Side-chain replacements in a minibinder against a bacterial four helix bundle protein

The target was a bacterial four helix bundle protein.

Target sequence: MGEEKENVVCDKSYAFALRIVKLYKFLTEEQKEFVLAKQLLRSGTSIGANVEEAIAASSKADFVHKLNIAAKEARETSYWLRLLKDSQYLPEKAFDSIHEDCMQVRKIISKILITMKANS

Starting minibinder: SNEKAIRKLLNMIEKAAKEDAFDDEFFDEFFDAFSNADLSPDEYQAIVVGFIDIVDKKFNGSGSEKAVDILEEFAEQFTEHYDAKFGADSQ

This is the structural model for those sequences.
């Protein structure tokens, strides 16, 4: 069960990172927005990076720490996505789609964290 | 056995879901009851499973921001109260 959820969050966070890279290209090449786009790129790709580090952790405490960092990055990513939408750089349909992906990753991380605490 | 306390905690979650009332008052009342219940780790695990199932059902498994906010708040407060009861986990 835990390994299956770790595979899901790893797969979804990597797929999300790929979508963030695509969005970065759109923002910089078509919208000529570079500053917020760079913030989005860093936070959005850091989610999966921290999930990968969590999977490789040698202790439960390190695993939890890395997942908490991933959750923090996902909340920051949600903020940048909303800001880009509200500032008219990101079309609403694109926002709805990628923001849903972000929320799914946040939800999975939260479930893992709660479950791991209860099992300790 | 703490079956009555477990039922009370699960009923509080079900009520909040039906009333769309996962607010500060819910979390305050729930974690007050949590602290008074003196449950075992296995019993708290059952409550966690129940909480996740109820929230998932309410939001039809969607990634809605509201569902995520509820789960994140629960995770934070559950950790604080669980650690206060059993000691911070250094594992």
């Amino acid at each position: 069960m835990g390994e299956e959820k770790e595979n899901v969050v790893c797969d979804k966070s990597y797929a999300f990172a790929l979508r963030i890279v695509k969005l970065y290209k759109f923002l910089t090449e078509e919208q000529k927005e570079f500053v917020l786009a760079k913030q989005l790129l860093r936070s959005g790709t850091s989610i999966g990076a921290n999930v990968e580090e969590a999977i490789a952790a040698s202790s439960k405490a390190d695993f939890v720490h890395k997942l908490n960092i991933a959750a923090k990055e996902a909340r920051e990513t949600s903020y940048w996505l909303r800001l880009l939408k509200d500032s008219q750089y990101l079309p609403e349909k694109a926002f709805d789609s990628i923001h849903e992906d972000c929320m799914q990753v946040r939800k999975i991380i939260s479930k893992i964290l709660i479950t791991m605490k209860a099992n300790s | 056995s703490n079956e009555k306390a477990i039922r009370k905690l699960l009923n509080m979650i079900e009520k909040a879901a039906k009333e769309d009332a996962f607010d500060d008052e819910f979390f305050d009342e729930f974690f007050d009851a949590f602290s008074n219940a003196d449950l075992s780790p296995d019993e708290y695990q059952a409550i966690v499973v129940g909480f996740i199932d109820i929230v998932d059902k309410k939001f039809n498994g969607s990634g809605s921001e509201k569902a995520v906010d509820i789960l994140e708040e629960f995770a934070e407060q559950f950790t604080e109260h669980y650690d206060a009861k059993f000691g911070a986990d250094s594992q």

All structures and binding outcomes below are computed predictions, with no experimental measurement behind them.

1. When V49I and G63S were applied, binding was predicted to strengthen greatly, and this variant became the incumbent. In the binder's loop, Gly63 had only grazed the target, whereas Ser63 rested against target Met103 and Gln104. Binder Asp56 also gained a salt bridge to target Lys107, although some contacts elsewhere were lost. Position 49, in helix 3, made no lasting contact, so serine offered the more visible explanation, but its effect was not isolated.

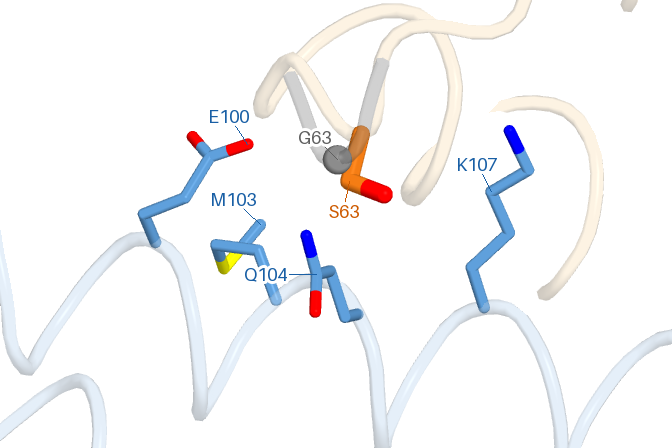
G63S is shown with the old residue in gray, the new in orange, and target Glu100, Met103, Gln104 and Lys107 in blue. Dashes in these pictures mark polar contacts in a single prediction; the discussion ignores those that don't recur across predictions.

2. The E65D, L71D variant's predicted affinity sank far below the incumbent's. In binder helix 4, Glu65 had lain against target Met103, and Leu71 against target Lys107 and Lys111. Aspartate may be a poor partner for the nonpolar parts of these side chains, but no reliable bound structure emerged to confirm this.

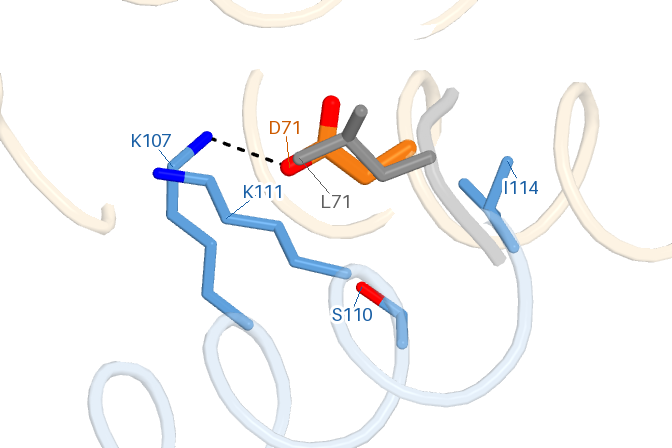
L71D is shown near target Lys107, Ser110, Lys111 and Ile114.

3. The computed binding call for Y44W with T79E was a gain, and both replacements were carried forward. In helix 4, Glu79 kept threonine's contact with target Lys117 and added a hydrogen bond to target Asn68, plausibly through its longer reach. Trp44, in helix 3, brushed target Ala118, where tyrosine had made no lasting contact. Either replacement could have contributed.

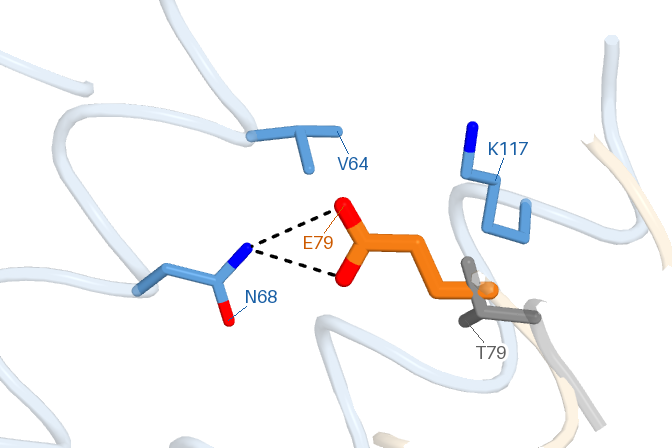
T79E is shown with target Val64, Asn68 and Lys117.

4. With S62E and Y82N applied, binding was expected to weaken sharply. Loop position 62 kept its backbone hydrogen bond to target Lys107. In helix 4, however, Tyr82 had leaned on target Lys117 and hydrogen-bonded to target Ser120, and asparagine did neither. Losing the ring's broad surface seemed the likelier cause.

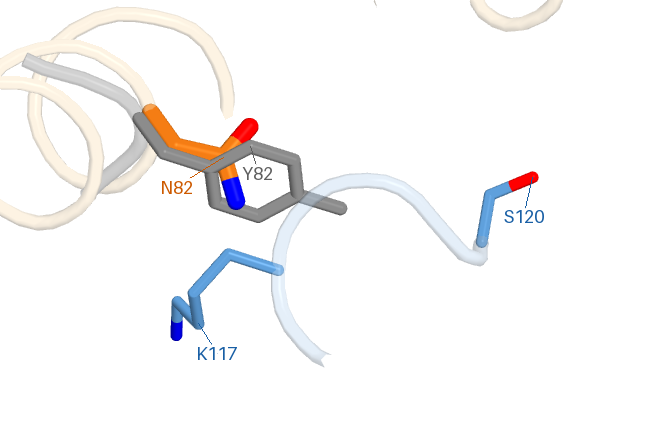
Y82N appears beside target Lys117 and Ser120.

5. The V68A, F78D variant's modelled affinity stayed about level, and the incumbent was retained. In helix 4, Val68 had met target Met103, Arg106 and Lys107, while alanine reached only Arg106. Asp78 largely gave up phenylalanine's contact with target Lys117 and Ala118. New interactions, including binder Ser64 with target Glu100 and binder Glu65 with target Arg82, may have compensated.

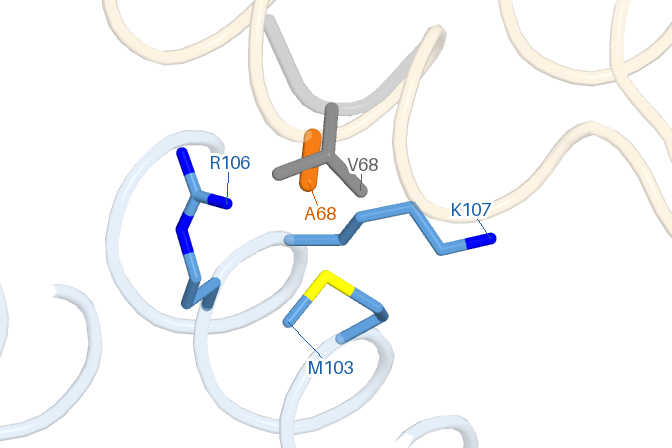
V68A is drawn with target Met103, Arg106 and Lys107.

6. The binding prediction for P41F with Y82N was a large loss. In helix 3, Phe41 reached target Asn119 and Ser120, where proline had only skimmed target Ala118, but binder Asn82 scarcely met target Lys117. A second steep decline involving Y82N strengthened the inference that the ring mattered.

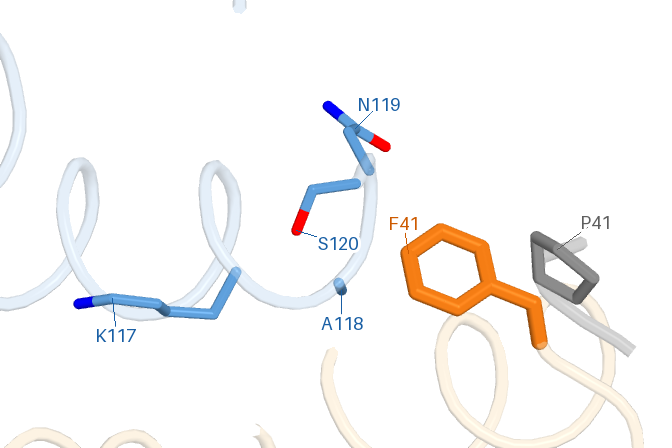
P41F is shown beside target Lys117, Ala118, Asn119 and Ser120.

7. When S63A was applied alone, binding was predicted to remain essentially unchanged, so the incumbent kept serine. Alanine preserved the loop's contacts with target Met103 and Gln104 and also met Lys107. The serine hydroxyl therefore appeared dispensable.

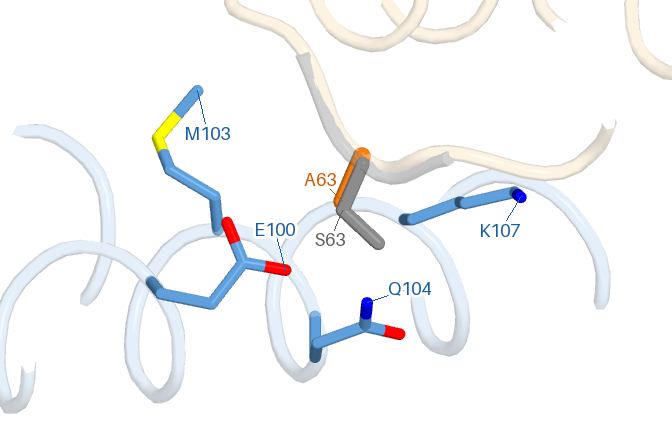
S63A appears with target Glu100, Met103, Gln104 and Lys107.

8. The E65R, A75I variant's computed affinity fell far below the incumbent's. Binder Glu65 had touched target Met103, and Ala75, also in helix 4, had sat against target Ile114. Charge reversal near the target's arginines or crowding by isoleucine could have been responsible, but the complex was too uncertain to tell.

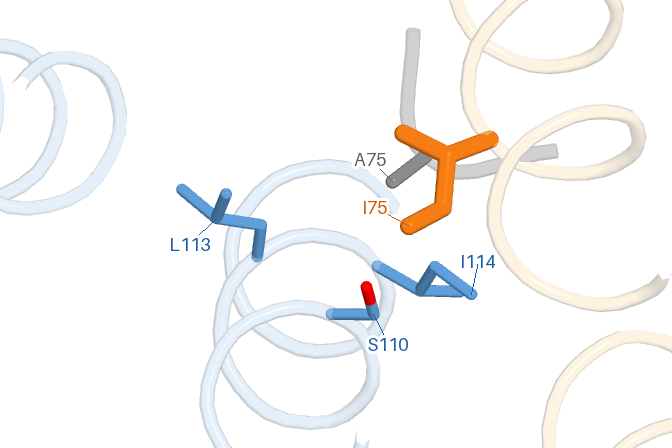
A75I is drawn with target Ser110, Leu113 and Ile114.

9. The modelled binding call for I52V with E72R was a heavy loss. Ile52, in helix 3, had contacted target Lys111 and Ile114. Glu72, in helix 4, had lain against target Arg75 and formed a salt bridge with Arg106. An arginine there would probably be repelled, although no dependable structure was obtained and the smaller valine may also have contributed.

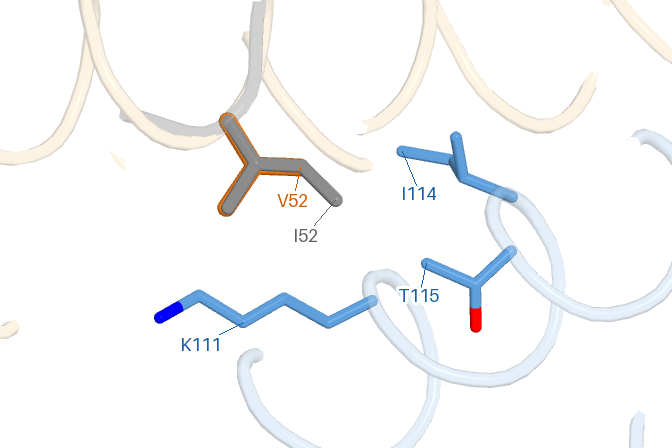
I52V is shown with the variant overlaid on the earlier design's pose, near target Lys111, Ile114 and Thr115.

10. When V48G was applied, binding was predicted to strengthen, giving a new incumbent. Val48, in helix 3, had pressed against target Ile114 and Ala118, whereas glycine hardly reached Ile114. Meanwhile, binder Gln45 gained contact with target Ala118 and a hydrogen bond to the backbone of target Thr115, and binder Glu65 formed a salt bridge with target Arg82. Removing bulk may have let the helices settle more favorably.

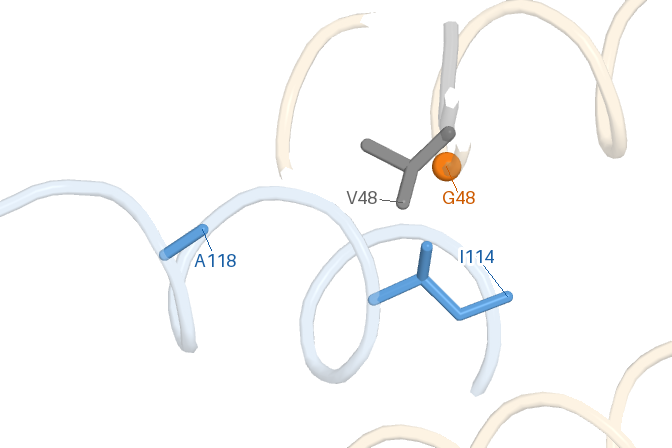
V48G appears beside target Ile114 and Ala118.

11. The G61I, S63K variant's predicted affinity dropped far beneath the incumbent's. Binder Lys63 exchanged serine's contacts with target Met103 and Gln104 for a salt bridge to Glu100. Target Lys107 lost both its hydrogen bond to the backbone of binder residue 61 and its salt bridge to binder Asp56. The larger side chains probably disturbed the loop's fit.

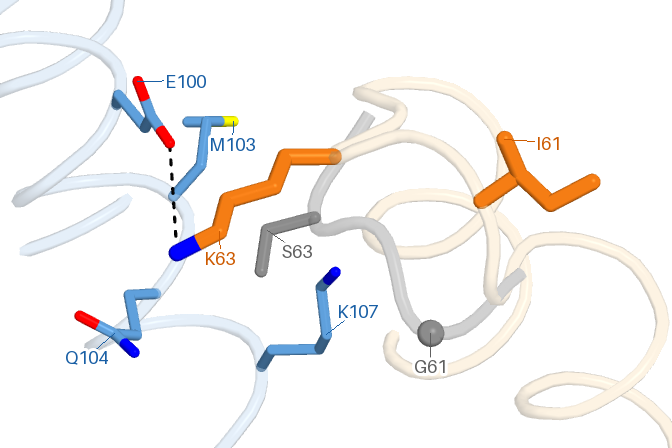
S63K and G61I are shown with target Glu100, Met103, Gln104 and Lys107.

12. The computed binding call for P41W was a loss. Binder Pro41 had lightly touched target Ala118, and tryptophan made only glancing contact with target Lys60. These marginal contacts did not explain the decline.

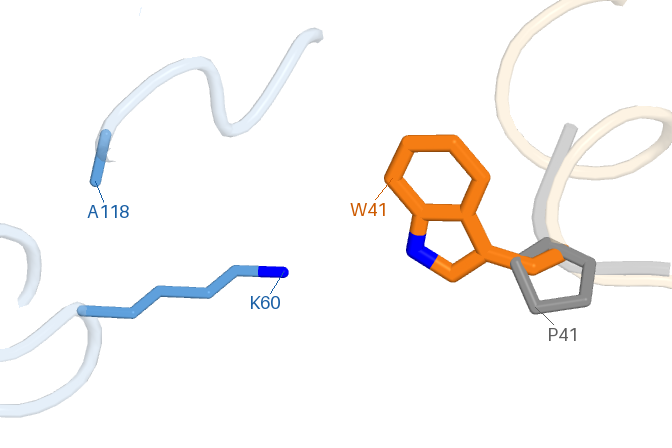
P41W is drawn with target Lys60 and Ala118.

13. With S63D and V68E applied, binding was expected to weaken greatly. Binder Glu68 retained valine's contacts and added a salt bridge and a hydrogen bond to target Lys107. However, binder Asp63 disengaged, and the backbones of Gly61 and Ser62 lost their hydrogen bonds to that lysine. The new charge pairing apparently could not make up for the loop's lost contacts.

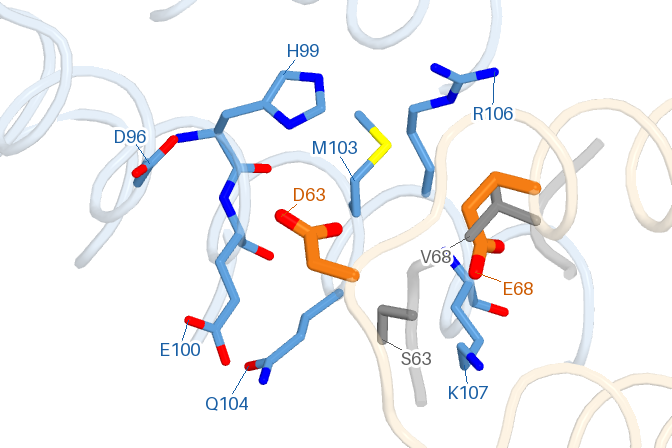
V68E and S63D appear with target residues including Met103, Gln104, Arg106 and Lys107.

14. The S64L, E72G variant's modelled affinity sank far below the incumbent's. In the loop, Leu64 lay against target Met103 and Lys107, where serine had only grazed Met103, but binder Asp56, Gly61 and Ser62 all released Lys107. Binder Gly72 also forfeited glutamate's salt bridges to target Arg75 and Arg106. Either disruption could have accounted for the result.

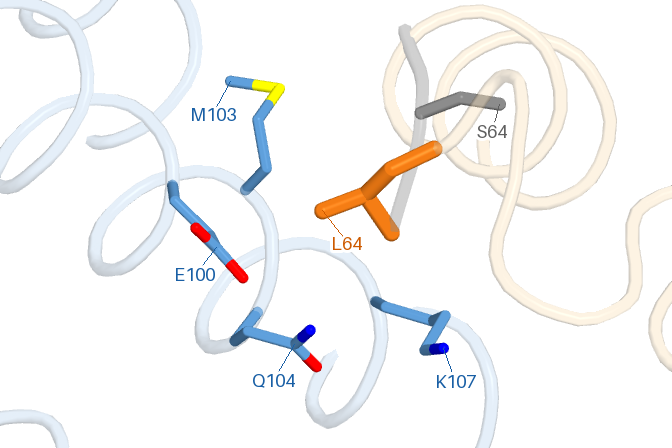
S64L is shown near target Glu100, Met103, Gln104 and Lys107.

15. The binding prediction for A46I with Y82F was no appreciable change, and neither replacement was kept. Position 46, in helix 3, made no persistent contact before or after. Binder Phe82 met target Lys117 and Ala118 just as tyrosine had, suggesting that the ring mattered more than its hydroxyl.

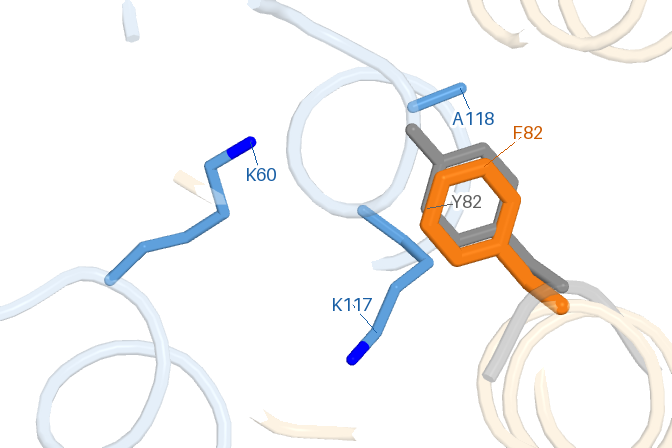
Y82F is drawn with target Lys60, Lys117 and Ala118.

16. When E79G and Y82F were applied, binding was predicted to weaken. Binder Phe82 again preserved the ring's contacts, while Gly79 lost both the hydrogen bond to target Asn68 and the contact with target Lys117. Since Y82F had appeared tolerated in the previous round, removing the glutamate was the likelier cause.

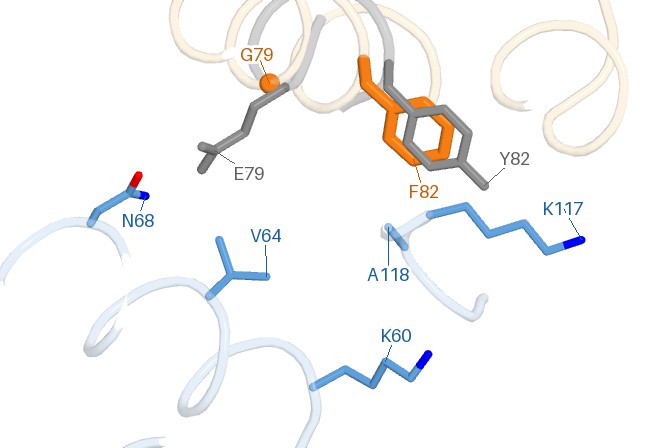
Y82F and E79G appear with target residues including Asn68, Lys117 and Ala118.

17. The Q45S, E65W variant's computed affinity fell below the incumbent's. Binder Ser45 still touched target Ala118 but lacked glutamine's hydrogen bond to the Thr115 backbone. Binder Trp65 spread across target Arg82, His99 and Met103, at the cost of the Arg82 salt bridge. The added surface apparently did not offset the missing polar interactions.

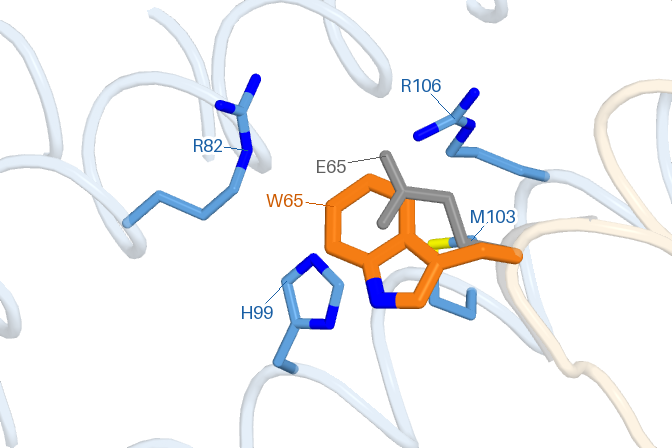
E65W is shown with target Arg82, His99, Met103 and Arg106.

18. The modelled binding call for S63G with F78Y was a loss. Binder Gly63 only skimmed target Met103 and Gln104, where serine had fitted closely. Binder Tyr78 kept its contact with target Lys117, but both it and binder Gln45 lost contact with target Ala118. The result agreed with round 1 on position 63, though the two replacements were not separated.

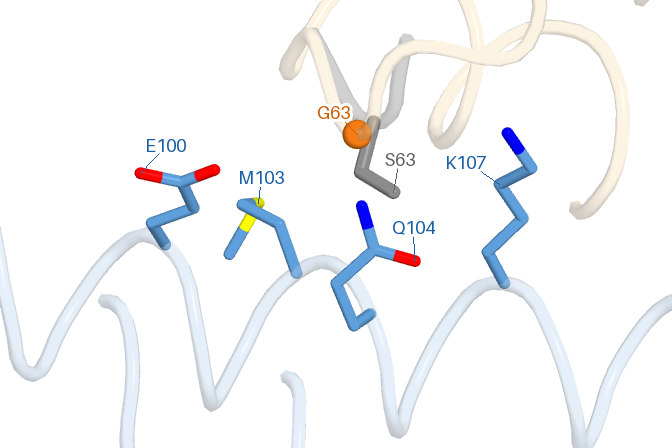
S63G appears near target Glu100, Met103, Gln104 and Lys107.

The best design overall was the incumbent from round 10, which was predicted to bind far better than the start. It carried Y44W, V48G, V49I, G63S and T79E.

Final sequence: SNEKAIRKLLNMIEKAAKEDAFDDEFFDEFFDAFSNADLSPDEWQAIGIGFIDIVDKKFNGSSSEKAVDILEEFAEQFEEHYDAKFGADSQ

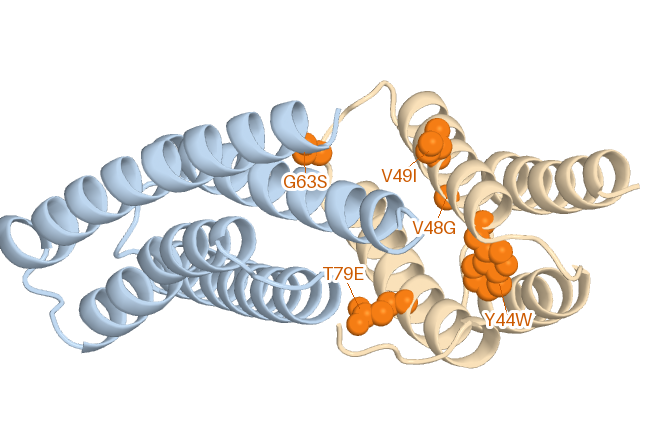
The whole final complex is shown with the target in pale blue, the binder in pale orange, and side chains that differ from the start as orange spheres.

The predictions favored a binder that met this target's basic surface with acidic side chains. Binder Asp56 paired with target Lys107 and Lys111, Glu65 with target Arg82, Asp69 with target Arg106, Glu72 with target Arg75 and Arg106, and Asp83 with target Lys117. Long polar side chains at binder Gln45 and Glu79 supplied hydrogen bonds.

Nonpolar contact came from binder Ile52, Phe74 and Ala75 around target Ile114, from Val68 and Leu71 along target Lys107, and from Phe78 and Tyr82 over target Lys117 and Ala118. Either tyrosine or phenylalanine suited binder position 82, whereas Val68 and Phe78 could be replaced together by alanine and aspartate without evident cost. Small residues were favored elsewhere in the binder: glycine at 48 and 61, and serine or alanine at 63.

The predictions disfavored tryptophan at binder position 41 and, on the less certain evidence of paired replacements, bulk or charge in loop positions 61 to 64, asparagine at 82, and loss of glutamate at 65, 72 or 79. Variants that gained contacts while breaking the loop's backbone hydrogen bonds to target Lys107 were consistently predicted to bind much less well.